# A nanobody against the helical face of a hemerythrin-like protein

The target is a hemerythrin-like domain-containing protein from Streptomycetaceae: MHRRRRILEVSGGHRTRGGHAMSRRPDILGEFTADHRAVTELLARIDDAPEGAPARGELLGQLTDLLFSHCAAEEEHLFPVVQHDVPDGGSLVFTSIADHLAIGQYLSDLQGVGPGDPGFGTLYQGLAELVRRHLATEEEQVFPAARKALPAGARAALGERLRADRETVAEAGP

The starting binder is a nanobody of 113 residues: QVQLQESGGGLVQPGGSLRLSCAASGTIIRGRHTGWYRQAPGKERELVASINNDDSTQYAESVEGRFTISRDNVKNTLYLQMNSLKPEDTAMYYCRDSPLFSWGQGTQVTVSS

Residues are numbered sequentially along each chain, not by an antibody convention. All structures, and all verdicts on whether a mutation helps or harms binding, are computed rather than measured.

The site lies across target helices, where a hydrophobic stretch (F94, I97, L101) adjoins polar residues (E75, E76, Q83). The starting binder covers that stretch with framework residues Y37, R45, L47 and W103, helped by H33, S50, Q58 and P99 from its binding loops, the CDRs. Binder R32, N52 and S98 engage the polar residues, while binder L100 reaches target F68.

Each trial mutates the working design, meaning the best so far, which is initially the starting binder.

## The loops over target E75, Q83 and F94

Trial 1. Carrying N52->Q and L100->H, the modelled complex appears far less stable than that of the working design. Binder N52 hydrogen-bonds to target Q83, and binder L100 nestles among target F68, C71, A72, E75 and H100. A longer amide or a polar ring may fit these places poorly, but the variant has no reliable pose in which to check.

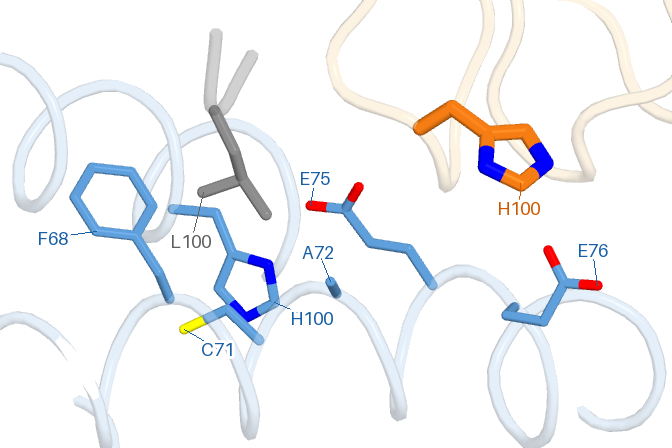
L100->H overlaid on the earlier pose near target F68, C71 and H100, with the old side chain gray, the new one orange and target residues blue. These views use one predicted model apiece and draw its polar contacts as dashes; a bond that most other predictions lack is treated as absent in the text.

Trial 2. When D54->S, Q58->F and P99->D enter the binder, predicted affinity falls sharply. The binder docks differently. Its Q58 lay against target G90 and F94, whereas F58 meets target F79, Q83, V93, F94 and I97. Binder position 54 had little contact to lose, but D99 gives up proline's hold on target I97, H100 and L101, a largely nonpolar patch that plausibly disfavors a carboxylate.

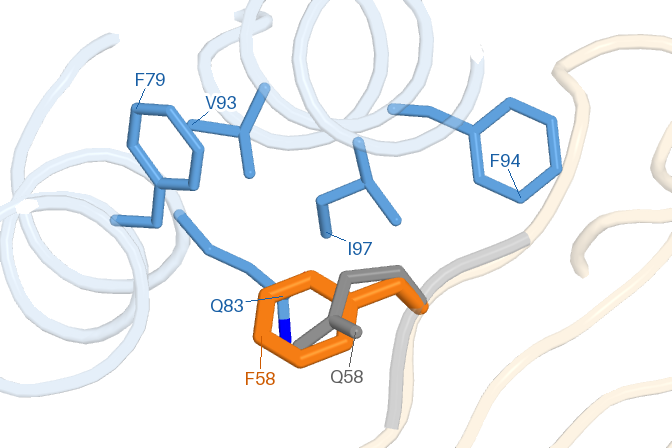
Q58->F among target F79, Q83, V93, F94 and I97, with the old binder superposed on the new pose.

Trial 3. The model says that N53->S, Q58->E and S98->G greatly weaken the interface. No dependable pose emerges. Binder N53 had no stable contact, so likelier causes are the new charge beside target F94 and the loss of the binder S98 hydroxyl, which bonded to target E75.

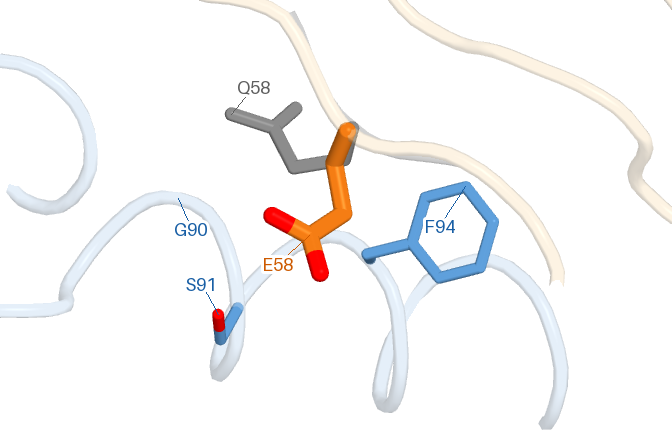
Q58->E overlaid on the earlier pose beside target G90, S91 and F94.

Trial 4. The variant with S50->Y and Y59->I is expected to bind less strongly. Binder S50 touched target F94, whereas Y50 also reaches target V93 and I97 and hydrogen-bonds to Q83. Binder position 59 only grazes target F94 either way. Although binder P99 gains packing on target E75, binder L100 loses it, and binder N52 no longer rests against target Q83. The larger ring may win its contacts at the expense of others.

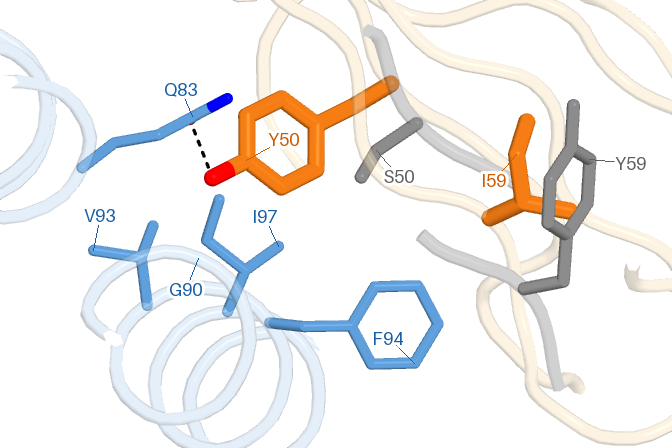
S50->Y and Y59->I with target Q83, V93, F94 and I97.

Trial 5. The next pair to examine, Y59->M and P99->L, severely impairs predicted binding. Binder Y59 is peripheral, but P99 sits against target I97, H100 and L101. Leucine stays hydrophobic, so proline's compact shape or its restraint on CDR3 may matter, though the variant cannot be placed with confidence.

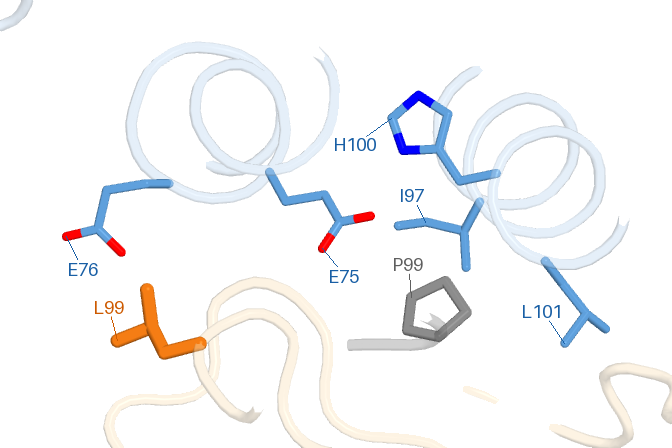
P99->L overlaid on the earlier pose near target I97, H100 and L101.

## The surface around target E76 and its flanks

Trial 6. Carrying R32->N, H33->Y and P99->A, the complex is predicted to be far less stable. Binder position 32 trades its salt bridge with target E76 for a hydrogen bond to that residue's backbone and packing on P80. Binder H33 touched only target I97, whereas Y33 adds target E75, F79, P80 and V93 and hydrogen-bonds to Q83 and the F79 backbone.

The pose shifts, pairing binder R96 with target E75, but binder A99 makes no lasting contact, and binder R45, L47 and S50 each lose packing. These losses may outweigh the gains.

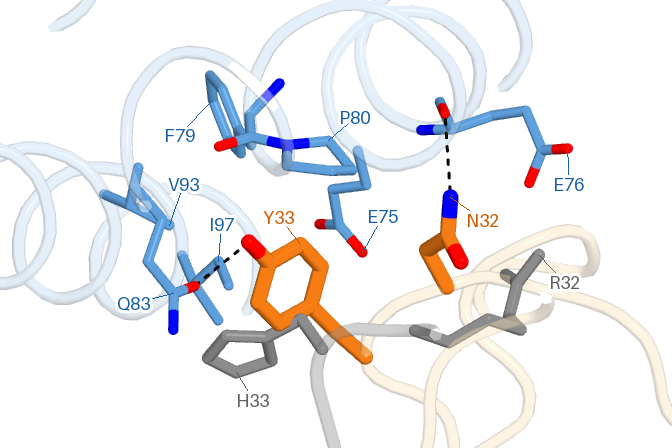
H33->Y and R32->N with target E75, E76, F79, P80 and Q83.

Trial 7. When R32->Y and Y59->L enter the binder, computed affinity drops steeply. Tyrosine cannot keep the salt bridge to target E76, and binder Y59 had only a glancing contact with target F94. Without a trustworthy pose, neither mutation can be singled out.

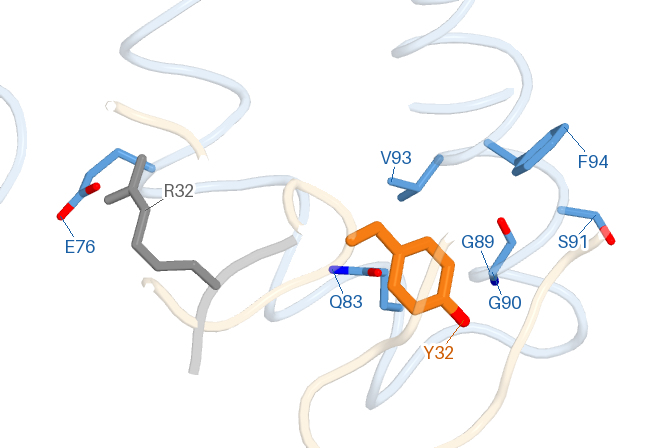
R32->Y overlaid on the earlier pose, with target E76, Q83 and F94.

Trial 8. According to the model, S50->A, D54->L and L100->F weaken the interface greatly. The docking becomes uncertain. Binder S50 lay against target F94, and binder D54 brushed target Q83 and H84. Phenylalanine may be too bulky for leucine's place beside target C71 and A72, although the other mutations could contribute.

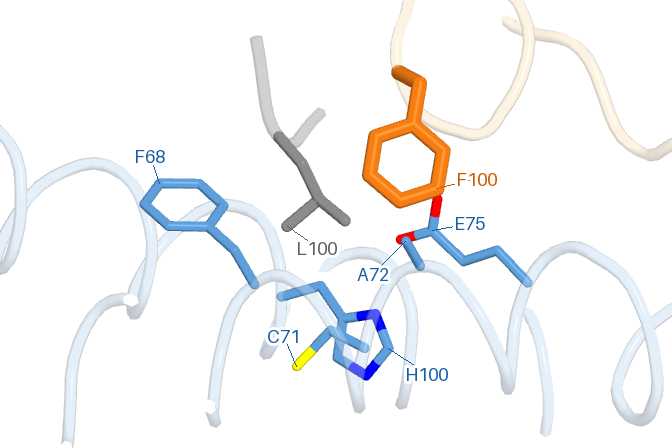
L100->F overlaid on the earlier pose among target F68, C71, A72, E75 and H100.

Trial 9. The variant with R32->Y, H33->Y and Q58->L is predicted to bind more strongly, and it becomes the working design. Binder Y32 lies against target E75 and E76 in place of the salt bridge. Binder Y33 repeats the network of trial 6, its ring supplying broad packing and its hydroxyl suiting target Q83 and the F79 backbone. Binder L58 keeps target G90 and F94 and adds Q83 and V93, a mostly nonpolar setting that suits leucine.

As the pose shifts, binder R96 forms a salt bridge with target E75, the backbone of binder T57 bonds to target Q83, and binder A60 meets target F94. Binder S50, N52 and P99 lose some packing. Both tyrosines have already appeared in poorer variants, so the benefit seems to depend on the combination.

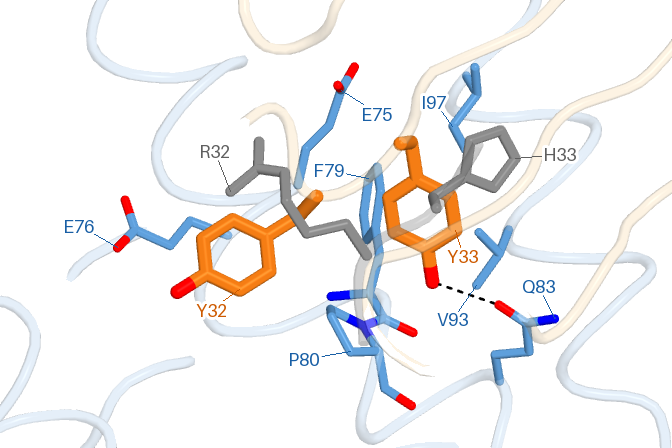
H33->Y and R32->Y with target E75, E76, F79, P80 and Q83.

Trial 10. Consider next Y33->M, L58->Q and P99->D, which badly impair modelled binding. No pose is convincing. Methionine lacks the ring and hydroxyl used at target F79 and Q83, glutamine returns a polar group to target F94, and aspartate brings charge where binder P99 now touches target A72. Any of these could be costly.

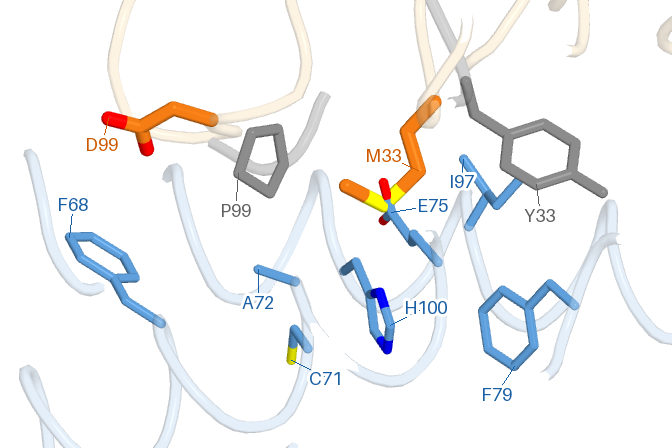
Y33->M and P99->D overlaid on the earlier pose near target A72, E75, F79 and I97.

Trial 11. Carrying Y32->K and S98->H, the computed complex appears much less stable. Binder K32 lies against target E75 and E76 as tyrosine did, but forms no salt bridge despite its complementary charge. Binder S98 no longer has a stable partner in the working design, and H98 merely skims target A72. The contacts do not explain so large a loss.

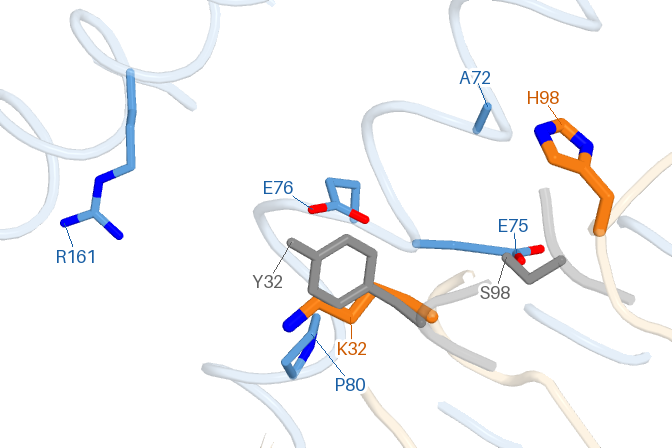
Y32->K and S98->H with target A72, E75, E76 and P80.

Trial 12. When Y32->L and L100->G enter the binder, predicted affinity falls a long way. Binder L32 still meets target E75 and E76, but G100 loses leucine's contact with target F68. Binder L47 and L58 also let go of target I97 and V93, respectively, while binder R96 gains target L101. Glycine may both remove hydrophobic surface and loosen CDR3.

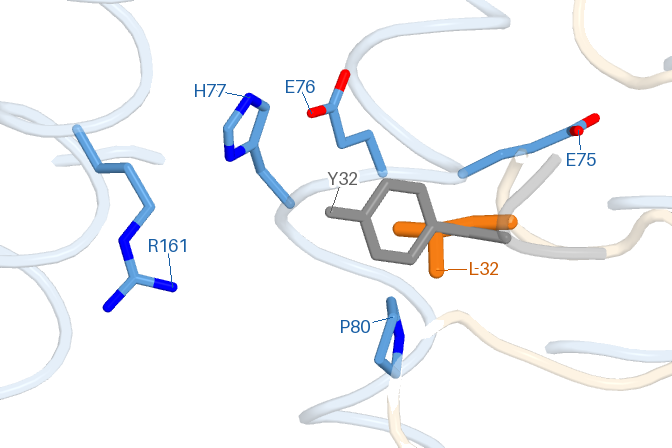
Y32->L beside target E75, E76, H77 and P80.

## The loop margins and the patches at target V93 and F68

Trial 13. The model says that I29->L and D55->G strengthen the interface, and both join the working design. Neither binder position holds a contact with the target before or after, although binder L100 gains packing on target C71. An indirect effect on loop shape is possible, but the contacts do not establish a cause.

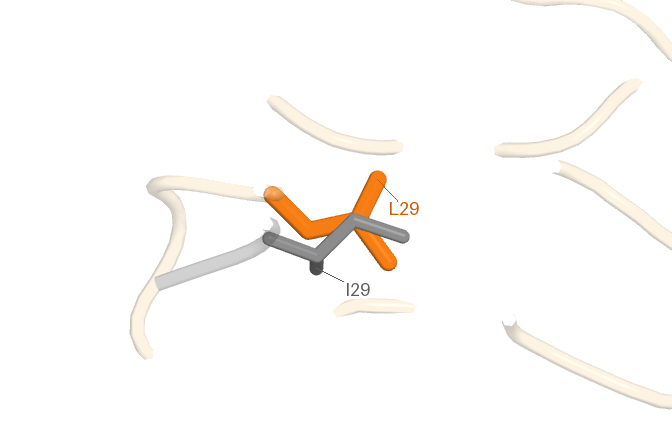
I29->L, with no target residue near enough to be drawn.

Trial 14. The variant with D54->N, L58->A and F101->R is expected to bind far less strongly. Its placement is unresolved. Binder D54 had no regular partner, but alanine removes most of the side chain covering target V93 and F94. Arginine puts a charge where binder F101 rests on target F68 and L107, so both hydrophobic patches probably suffer.

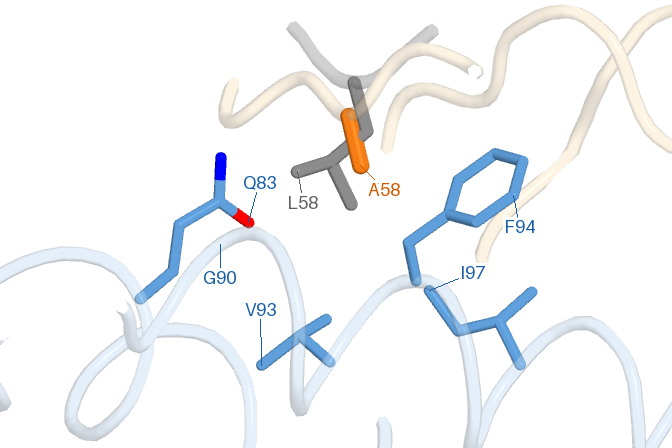
L58->A with target Q83, G90, V93 and F94.

Trial 15. Another set to examine, L58->F, R96->N and P99->L, greatly impairs predicted binding. Asparagine cannot maintain the salt bridge to target E75. The larger residues may also crowd target V93 and F94, beside binder position 58, and target F68, C71 and A72, beside binder position 99. No reliable pose is available to distinguish these explanations.

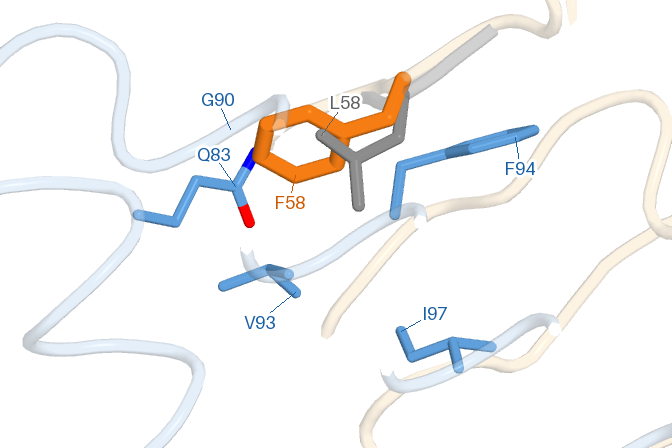
L58->F overlaid on the earlier pose near target Q83, G90, V93 and F94.

Trial 16. Carrying S50->Y and F101->L, the modelled complex appears far less stable. Binder S50 only brushed target I97, whereas Y50 presses against target Q83 and hydrogen-bonds to it. Meanwhile, binder Y33 loses its bonds to target Q83 and the F79 backbone, along with its packing on P80, which suggests that the tyrosines compete. Leucine at binder position 101 also fails to retain target F68 and L107.

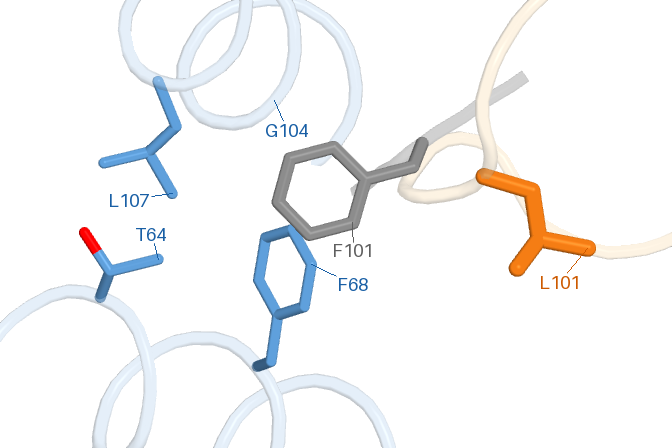
F101->L with target T64, F68, G104 and L107.

Trial 17. When Y33->T, L58->E and F101->R enter the binder, computed affinity drops sharply. The variant finds no credible pose. Threonine is probably too short to reach target F79 and Q83, and the other mutations bring charges to the nonpolar surfaces around target F94 and F68.

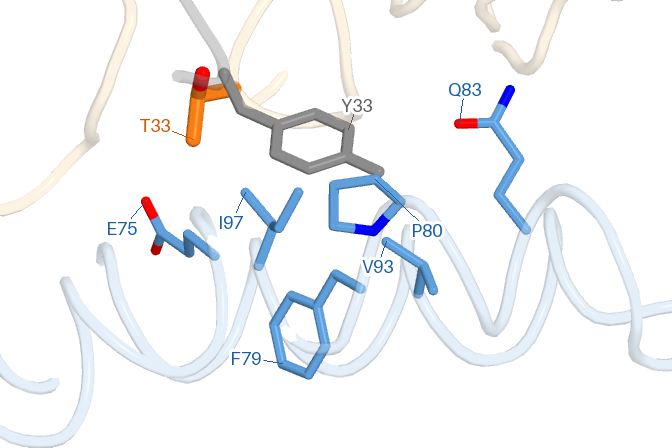
Y33->T with target E75, F79, P80, Q83, V93 and I97.

## The whole interface

The best design comes from trial 13 and carries I29->L, R32->Y, H33->Y, D55->G and Q58->L. It is predicted to bind far better than the starting nanobody.

Its sequence is: QVQLQESGGGLVQPGGSLRLSCAASGTILRGYYTGWYRQAPGKERELVASINNDGSTLYAESVEGRFTISRDNVKNTLYLQMNSLKPEDTAMYYCRDSPLFSWGQGTQVTVSS

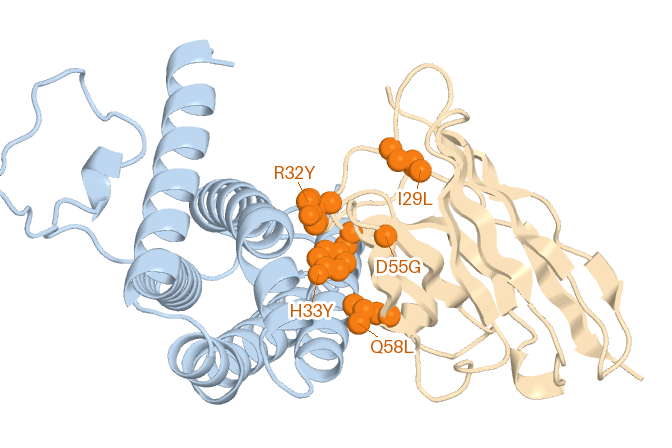
The final complex, with the target pale blue, the binder pale orange and the side chains that differ from the start as orange spheres.

Because every trial combines mutations, preferences at individual positions remain inferences. At the center, the predictions favor tyrosine at binder position 33, packing among target F79, P80, V93 and I97 while hydrogen-bonding to Q83 and the F79 backbone. They favor it together with binder Y32 beside target E76 and binder L58 over target V93 and F94. Binder R96 supplies the positive partner for target E75, and binder N52 and the T57 backbone bond to target Q83.

On the flanks, the predictions favor hydrophobic side chains of suitable shape. Binder P99, L100 and F101 gather around target F68, with the leucine extending to target L67, C71 and I103 and the phenylalanine to target L107. Framework residues Y37, L47 and A60 cover the target helix from F94 to L101, and binder R45 bonds to target Q105. Binder L29 and G55 are favored as a pair, without direct contact.

The predictions disfavor variants that put charge at binder positions 58, 99 or 101, replace binder P99 or L100, or add a tyrosine at binder position 50. Extra contacts from a single side chain are a poor guide here when they displace those of its neighbors.